# Designing a minibinder for the basic face of ribosomal protein bS20

The surface this binder covers is mostly helical and rich in arginine and lysine, with a short loop contributing an isoleucine, a leucine and a histidine. It belongs to bS20, a protein of the bacterial small ribosomal subunit.

Target sequence: MANHPSAIKRQRQDKKRRLRNKSCRSTINTTVKKIFSSVEEKDNDGIQLYYKQAIARIDSAVTKGILHRNTASRRISRLTKKVNSLSS

Starting minibinder, 79 residues: SILEIIINQIKKILRSKKGISKRTKYQVENILIELEENAGDEEIVIELFDNMLDILAEKVSSPKKLKIIKKLIRIVDAL

Here is the predicted structure of the unmutated complex.
């Protein structure tokens, strides 16, 4: 059955939203990678800087409706545990 | 795999005739598409599972389904 014009518009909007979400997730991942690079270099200032930036980006994703608040809380918890594990 | 088991449980909840709005089903189905598009990135995959399960935990009205969802959340958190 051929798609209705309103169904085509919805598909475009959904794809645009998924692309925005992917961009947001990519930025978070890049920031997290900078934390781990800072751990390898024993750069404590870099660890704290990028950790704060990652938290801010995750919180922003909640505000934008990309992440559920509980999802963000668990991701922050896992990130914190991994950073503590790697920097001790 | 444990991830396939979680996906199948999510899909079973979505197929339920009661307890979840069409809007919520639509929302979670779009996240399942994101999951397929990002299947090679473990951190994103875990995040997408968390996101789907948290949405469902908030939106389902069935105490039995909520109990299942909370168990799945604990399984994902242990990954």
């Amino acid at each position: 059955m051929a798609n209705h014009p309103s169904a085509i518009k919805r598909q475009r909007q959904d794809k645009k939203r998924r692309l925005r979400n992917k961009s947001c997730r990519s930025t978070i991942n890049t920031t997290v990678k900078k934390i781990f690079s800072s751990v390898e270099e024993k750069d404590n200032d870099g660890i704290q800087l990028y950790y704060k930036q990652a938290i801010a980006r995750i919180d922003s994703a909640v505000t934008k409706g990309i992440l559920h608040r509980n999802t963000a809380s668990r991701r922050i918890s896992r990130l914190t545990k991994k950073v503590n594990s790697l920097s001790s | 795999s444990i991830l396939e088991i979680i996906i199948n449980q999510i899909k079973k909840i979505l197929r339920s005739k009661k307890g979840i709005s069409k809007r919520t089903k639509y929302q979670v189905e779009n996240i399942l598409i994101e999951l397929e598009e990002n299947a090679g990135d473990e951190e994103i995959v875990i995040e997408l599972f968390d996101n789907m399960l948290d949405i469902l935990a908030e939106k389902v009205s069935s105490p039995k389904k909520l109990k299942i969802i909370k168990k799945l959340i604990r399984i994902v958190d242990a990954l």

All structures here are models, and every effect on binding is a computed estimate that no experiment has tested.

At the start, binder helix 2 runs past target Arg10, Asp14, Arg18 and Arg25. Helix 3 spans target Arg25, the Ile66–His68 loop and the helix beyond it, while helix 4 reaches target Arg78. Each step changes binder residues in the incumbent, the best design so far, and is compared with it.

## Helix 3 and its neighbors

Step 1. What do Ile46→Arg + Ile73→Gln do, in helices 3 and 4?

Result: Predicted binding is about the same, and the incumbent stays. Binder Ile46 only grazes target Arg78. The arginine packs against it but brings like charges together, so gain and cost may cancel. Position 73 just brushes target Arg74 with either side chain.

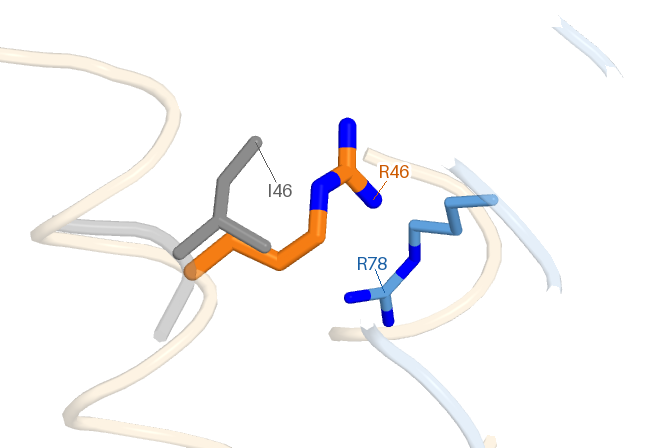
Ile46→Arg beside target Arg78, with the old side chain gray, the new one orange and the target residue blue. Only one of the repeated predictions is pictured each time, with dashes for its possible hydrogen bonds; the discussion ignores those that don't recur across predictions.

Step 2. How does helix 3 respond to Glu43→Ser + Glu47→Gln?

Result: The variant ranks worse and is dropped. Both glutamates form salt bridges with target Arg75, and Glu47 also pairs with target Arg25 and rests against Leu67. Binder Ser43 hardly reaches target Asn29, while Gln47 meets only Arg75, through packing and a hydrogen bond. Losing negative charge among these arginines is the likely cost.

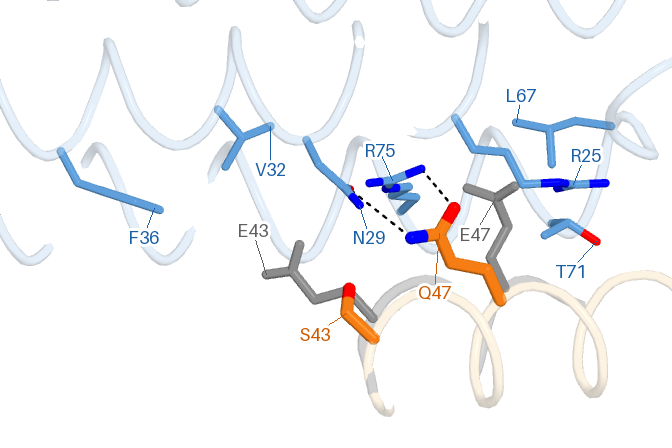
Glu43→Ser + Glu47→Gln, with target Arg25, Asn29, Leu67 and Arg75.

Step 3. What follows from Tyr26→Ile + Asp41→Ile + Glu43→Phe + Leu48→Phe, across helices 2 and 3 and their connecting loop?

Result: Predicted binding is greatly reduced, so the incumbent stands. The original residues hydrogen-bond to target Asp14 and Asn29, pair with Arg75 and pack against Arg25, respectively. The variant cannot be placed reliably, leaving its contacts unknown, though trading polar partners for hydrophobic groups plausibly suits this surface poorly.

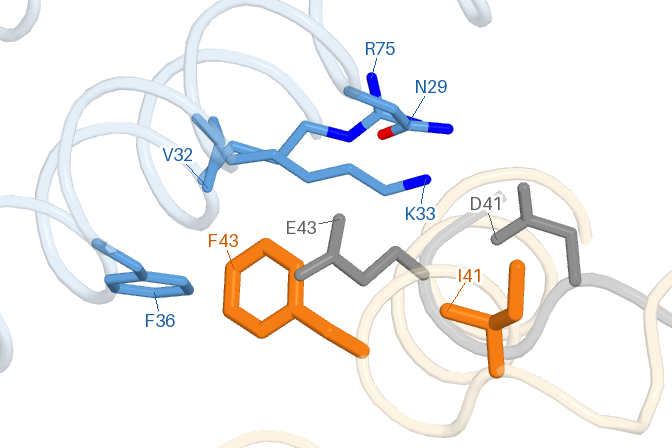
Asp41→Ile + Glu43→Phe, with target Asn29, Lys33, Phe36 and Arg75.

Step 4. Where does Asp41→Pro + Asp50→Ser rank, with one change in that loop and one in helix 3?

Result: It ranks better and becomes the incumbent. Binder Pro41 gives up the hydrogen bond to target Asn29. Ser50 keeps a backbone hydrogen bond with target Thr71 but loses the aspartate's salt bridges to Arg74 and Arg78. Meanwhile binder Asp77 picks up target Arg74, and binder Ile44 settles against Asn29, which may compensate, although the contacts do not fully explain the gain. Binder Glu43 also loses its bridge to Arg75, hinting that Glu47 matters more in step 2.

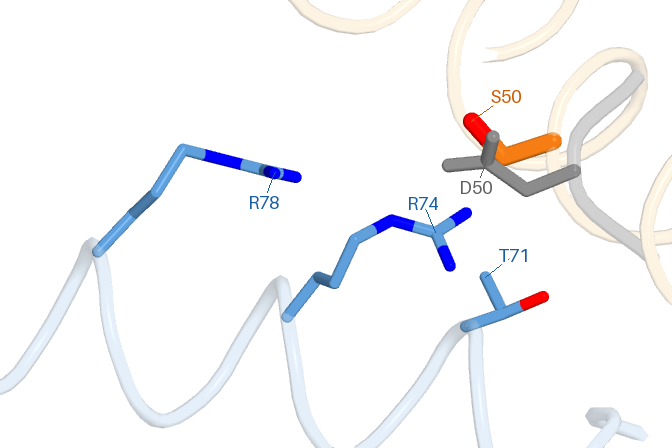
Asp50→Ser, with target Thr71, Arg74 and Arg78.

## The flanks at helices 2 and 4

Step 5. How does the design fare with Tyr26→Lys + Glu34→Ser + Leu48→Tyr, in helices 2 and 3?

Result: It is predicted to bind far worse and is discarded. In the incumbent, Tyr26 hydrogen-bonds to target Asp14, Glu34 pairs with target Arg25, and Leu48 packs against that same arginine. The variant has no dependable modeled arrangement. Removing an acid and adding a base may be unfavorable against such a positive target.

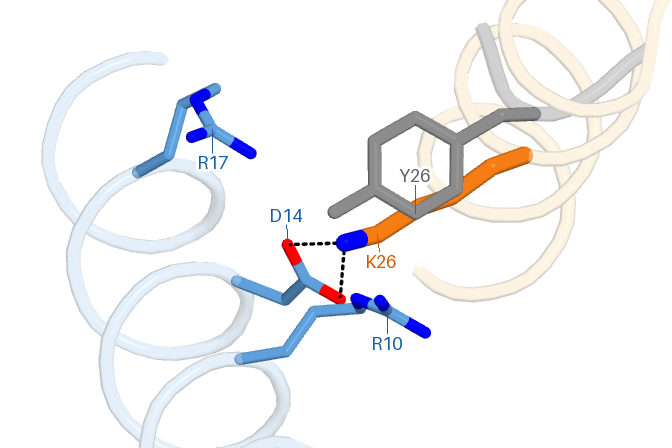
Tyr26→Lys, with target Arg10, Asp14 and Arg17.

Step 6. What is the effect of Ser1→Asn + Ser50→Phe + Asp77→Glu, at the N-terminus and in helices 3 and 4?

Result: The ranking hardly moves, and nothing is carried forward. Position 1 has no stable target contact either way. Binder Phe50 adds packing against target Thr71 and Arg74. Glu77 keeps the bridge to Arg74 but loses target Arg78, which binder Glu43 takes up. Extra contact need not bring a net gain.

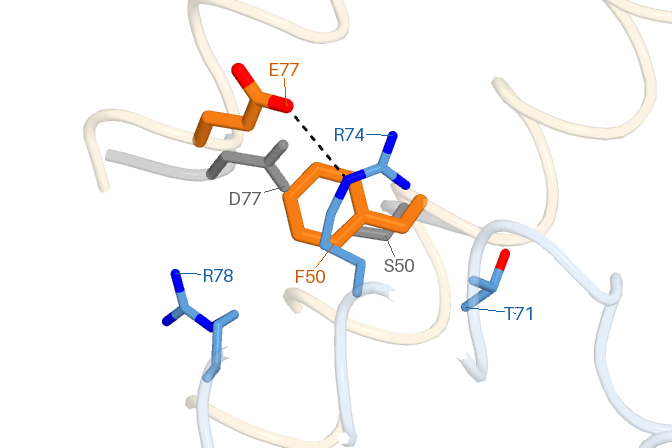
Ser50→Phe + Asp77→Glu, with target Thr71, Arg74 and Arg78.

Step 7. What about Pro41→Asp + Arg74→Thr + Asp77→Glu, in the binder's loop and helix 4?

Result: Predicted binding is essentially unchanged, so the incumbent remains. Position 41 only skims target Asn29 before and after, and the binder's own position 74 makes no lasting contact. Glu77 bridges target Arg74 and Arg78 as the aspartate does, suggesting that either acid can serve.

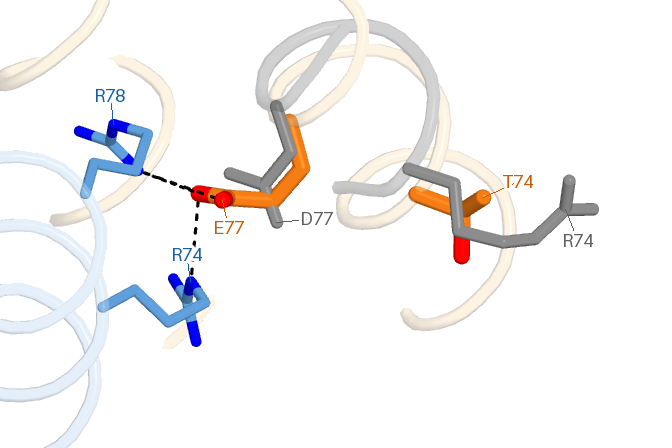
Binder Arg74→Thr + Asp77→Glu, with target Arg74 and Arg78.

Step 8. How does Lys18→Asp + Lys22→Pro + Ile31→Leu + Ile33→Lys compare, in helix 2 and the loop before it?

Result: Predicted binding is improved, and all four changes are kept. Binder positions 18 and 22 hold no steady contact before or after, and Leu31 now just reaches target Arg25. Lys33 packs against target Arg18 as the isoleucine does, despite their like charges, while binder Glu47 gains packing against Arg25. A subtle shift in fit or overall charge may help, but no single change can take the credit.

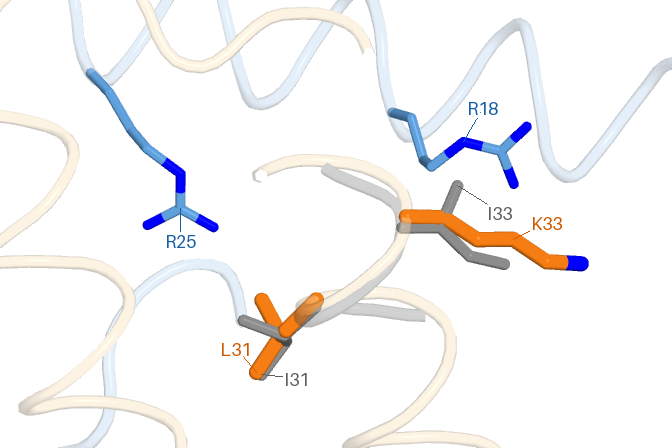
Ile31→Leu + Ile33→Lys, with target Arg18 and Arg25.

## The shared face of helices 2 and 3

Step 9. What happens with Glu37→Val + Glu58→Ser, one in each helix?

Result: The design ranks far worse and is set aside. Binder Glu37 forms a salt bridge with target Arg18, and Glu58 hydrogen-bonds to target His68. Their shorter, neutral replacements make only glancing contact with the target, and packing by binder Lys33, Asn38 and Glu47 also diminishes. Reach and charge probably matter at one or both sites.

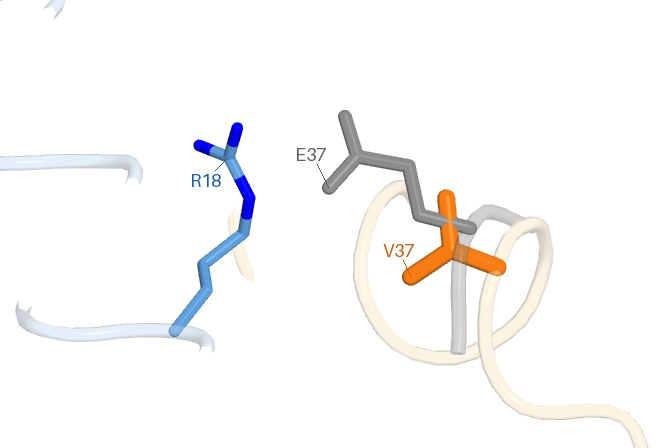
Glu37→Val beside target Arg18.

Step 10. Where does Asn38→Ser + Ile44→Asp + Asn51→Glu + Asp77→Glu land, spanning helices 2 to 4?

Result: Predicted binding is sharply reduced, and the incumbent holds. Binder Ser38 loses the packing against target Lys22. Asp44 exchanges the isoleucine's packing across target Arg25, Ser26 and Asn29 for a hydrogen bond to Asn29. Glu51 gains bonds to target Thr71 but loses the one to the Ile66 backbone, perhaps because a carboxylate cannot donate a hydrogen bond as an amide can. Glu77 preserves its position's contacts. Added acid alone is evidently not enough.

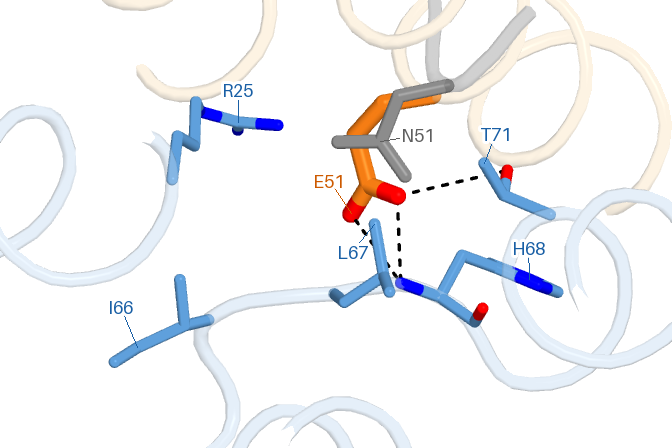
Asn51→Glu, with target Arg25, Ile66, Leu67, His68 and Thr71.

Step 11. What do Pro41→Asp + Ile44→Met + Phe49→Leu do, in the loop and helix 3?

Result: This variant is predicted to bind better and takes over as incumbent. Binder Met44 packs along target Lys22, Arg25 and Ser26, trading Asn29 for Lys22, and binder Asn38 gains a hydrogen bond to that lysine. Asp41 loses the proline's faint touch on Asn29, and position 49 has no stable target contact either way. Flexible methionine may fit the hydrocarbon stems of lysine and arginine well, though its effect is not isolated.

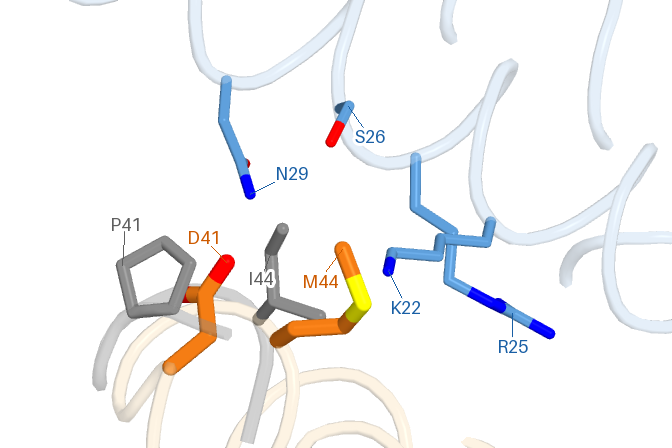
Pro41→Asp + Ile44→Met, with target Lys22, Arg25, Ser26 and Asn29.

Step 12. How do helices 2 and 3 take Lys33→Asp + Glu34→Tyr + Glu43→Ile + Leu48→Val?

Result: The combination ranks far worse and is not kept. In the incumbent, Lys33 and Glu34 lie against target Arg18, Glu34 and Leu48 engage target Arg25, and Glu43 is marginal. The variant's placement is too uncertain to assign contacts. As in step 5, Glu34 and Leu48 change together, so disruption around Arg25 is a reasonable suspicion.

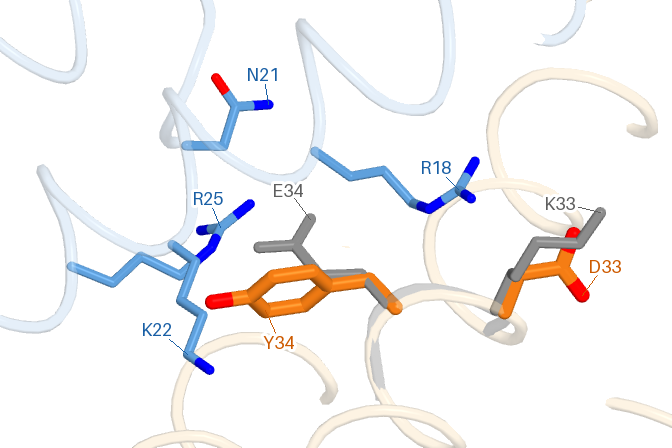
Lys33→Asp + Glu34→Tyr laid onto the incumbent's pose, with target Arg18, Asn21, Lys22 and Arg25.

## From target Asp14 across to Arg78

Step 13. What comes of Tyr26→Glu + Asn30→His in helix 2?

Result: Predicted binding is much reduced, leaving the incumbent in place. Binder Glu26 loses the tyrosine's hydrogen bond to target Asp14. His30 packs against target Arg18, which the asparagine only brushes, and farther away binder Asn51 loses its bond to the target Ile66 backbone. Asp14 is an acidic spot on a basic surface and may repel the glutamate.

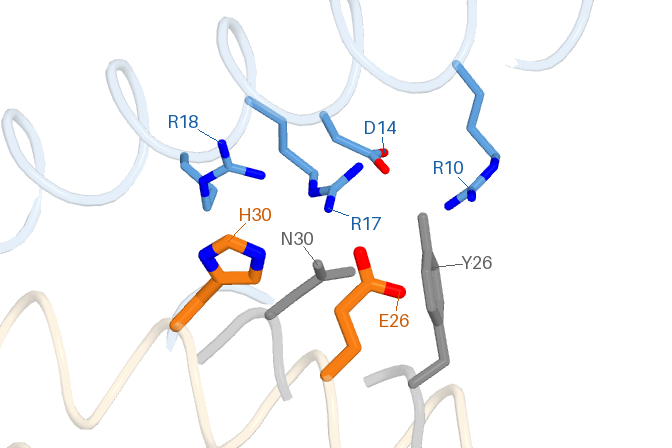
Tyr26→Glu + Asn30→His, with target Arg10, Asp14, Arg17 and Arg18.

Step 14. How does Leu31→Lys + Asn51→Asp + Asp77→His rank, with changes in helices 2, 3 and 4?

Result: It ranks worse, so the incumbent continues. Binder Asp51 gains a salt bridge to target Arg25 and bonds to Thr71. The bond to the target Ile66 backbone passes to Lys31, whose charge sits close to Arg25. His77 still touches target Arg74 and Arg78 but forms neither salt bridge. That loss and the repulsion may outweigh the new bonds.

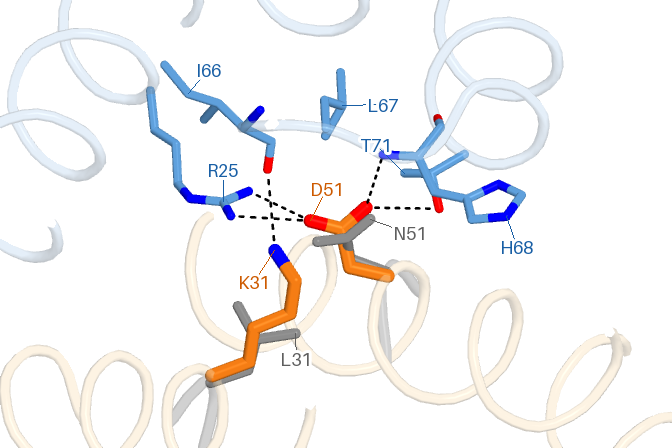
Leu31→Lys + Asn51→Asp, with target Arg25, Ile66, His68 and Thr71.

Step 15. What is the effect of Tyr26→Phe + Lys33→Val + Met44→Ala + Asp77→Tyr, across the same helices?

Result: The variant is predicted to bind far worse and is dropped. Lacking a hydroxyl, binder Phe26 loses the bond to target Asp14 and rests on Arg10. Val33 still meets target Arg18, but Ala44 loses the methionine's packing, and binder Asn38 its bond to target Lys22. Tyr77 contacts target Arg74 and Arg78 without charge pairing. Any of these losses could contribute.

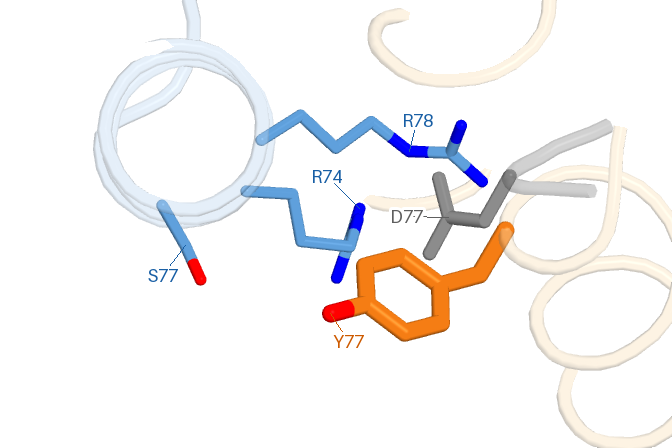
Asp77→Tyr, with target Arg74, Ser77 and Arg78.

Step 16. What follows from Glu47→Trp + Ser50→Thr in helix 3?

Result: The pair ranks far worse, and neither change is kept. The binder adopts a different pose. Trp47 reaches target Asn29, Val32, Arg75 and Leu79, but the glutamate's bridges to Arg25 and Arg75 are gone, and Thr50 loses the backbone bond with target Thr71. A bulky neutral ring probably cannot replace an acid held between two arginines.

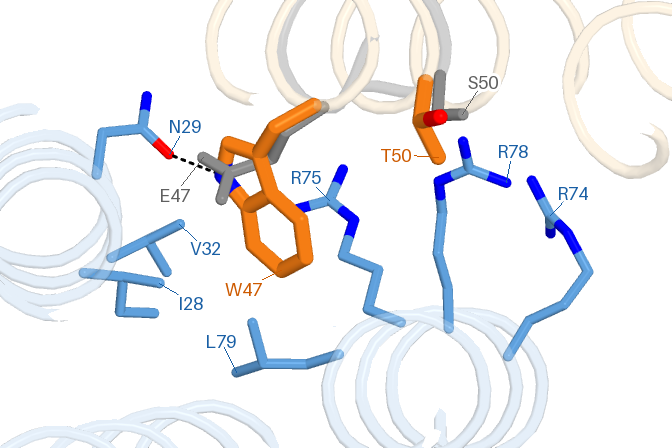
Glu47→Trp + Ser50→Thr with the old binder laid onto the new pose, near target Asn29, Val32, Arg74, Arg75, Arg78 and Leu79.

## The whole interface

The best design is the incumbent from step 11, which builds on steps 4 and 8 and ranks far better than the start, with a confidently modeled interface. It carries Lys18→Asp + Lys22→Pro + Ile31→Leu + Ile33→Lys + Ile44→Met + Phe49→Leu + Asp50→Ser, with position 41 back at aspartate.

Final sequence: SILEIIINQIKKILRSKDGISPRTKYQVENLLKELEENAGDEEMVIELLSNMLDILAEKVSSPKKLKIIKKLIRIVDAL

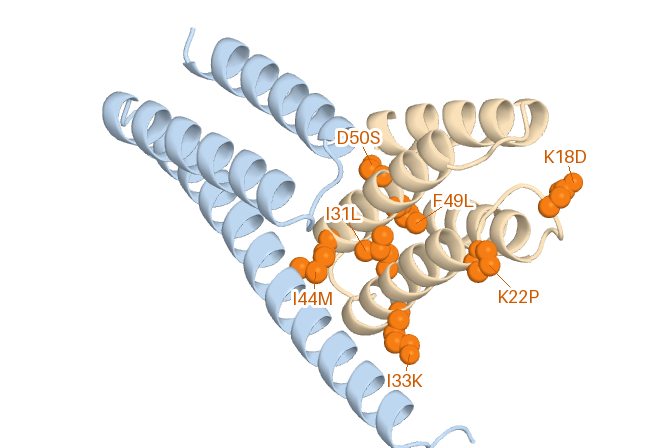
The final complex, with the target pale blue, the binder pale orange and side chains that differ from the start as orange spheres.

The predictions favor acids placed where they pair with particular target arginines: binder Glu37 with Arg18, Glu34 with Arg25, Glu47 between Arg25 and Arg75, and aspartate or glutamate at 77 beside Arg74 and Arg78. They also favor polar partners: binder Tyr26 for target Asp14, Asn38 for Lys22, the Asn51 amide for the backbone of Ile66 and His68, and Glu58 for His68. Binder Asp54 engages target Thr71 and Arg74 but is never varied. Nonpolar Met44 and Leu48 supply packing around target Arg25, while binder position 50 needs no charge.

Because every step combines changes, these preferences are inferences. The modeled outcomes argue against removing the paired acids at binder positions 34, 37, 47 and 77, placing acids at 26, 44 or 51, shrinking 44, or replacing Tyr26 or Leu48.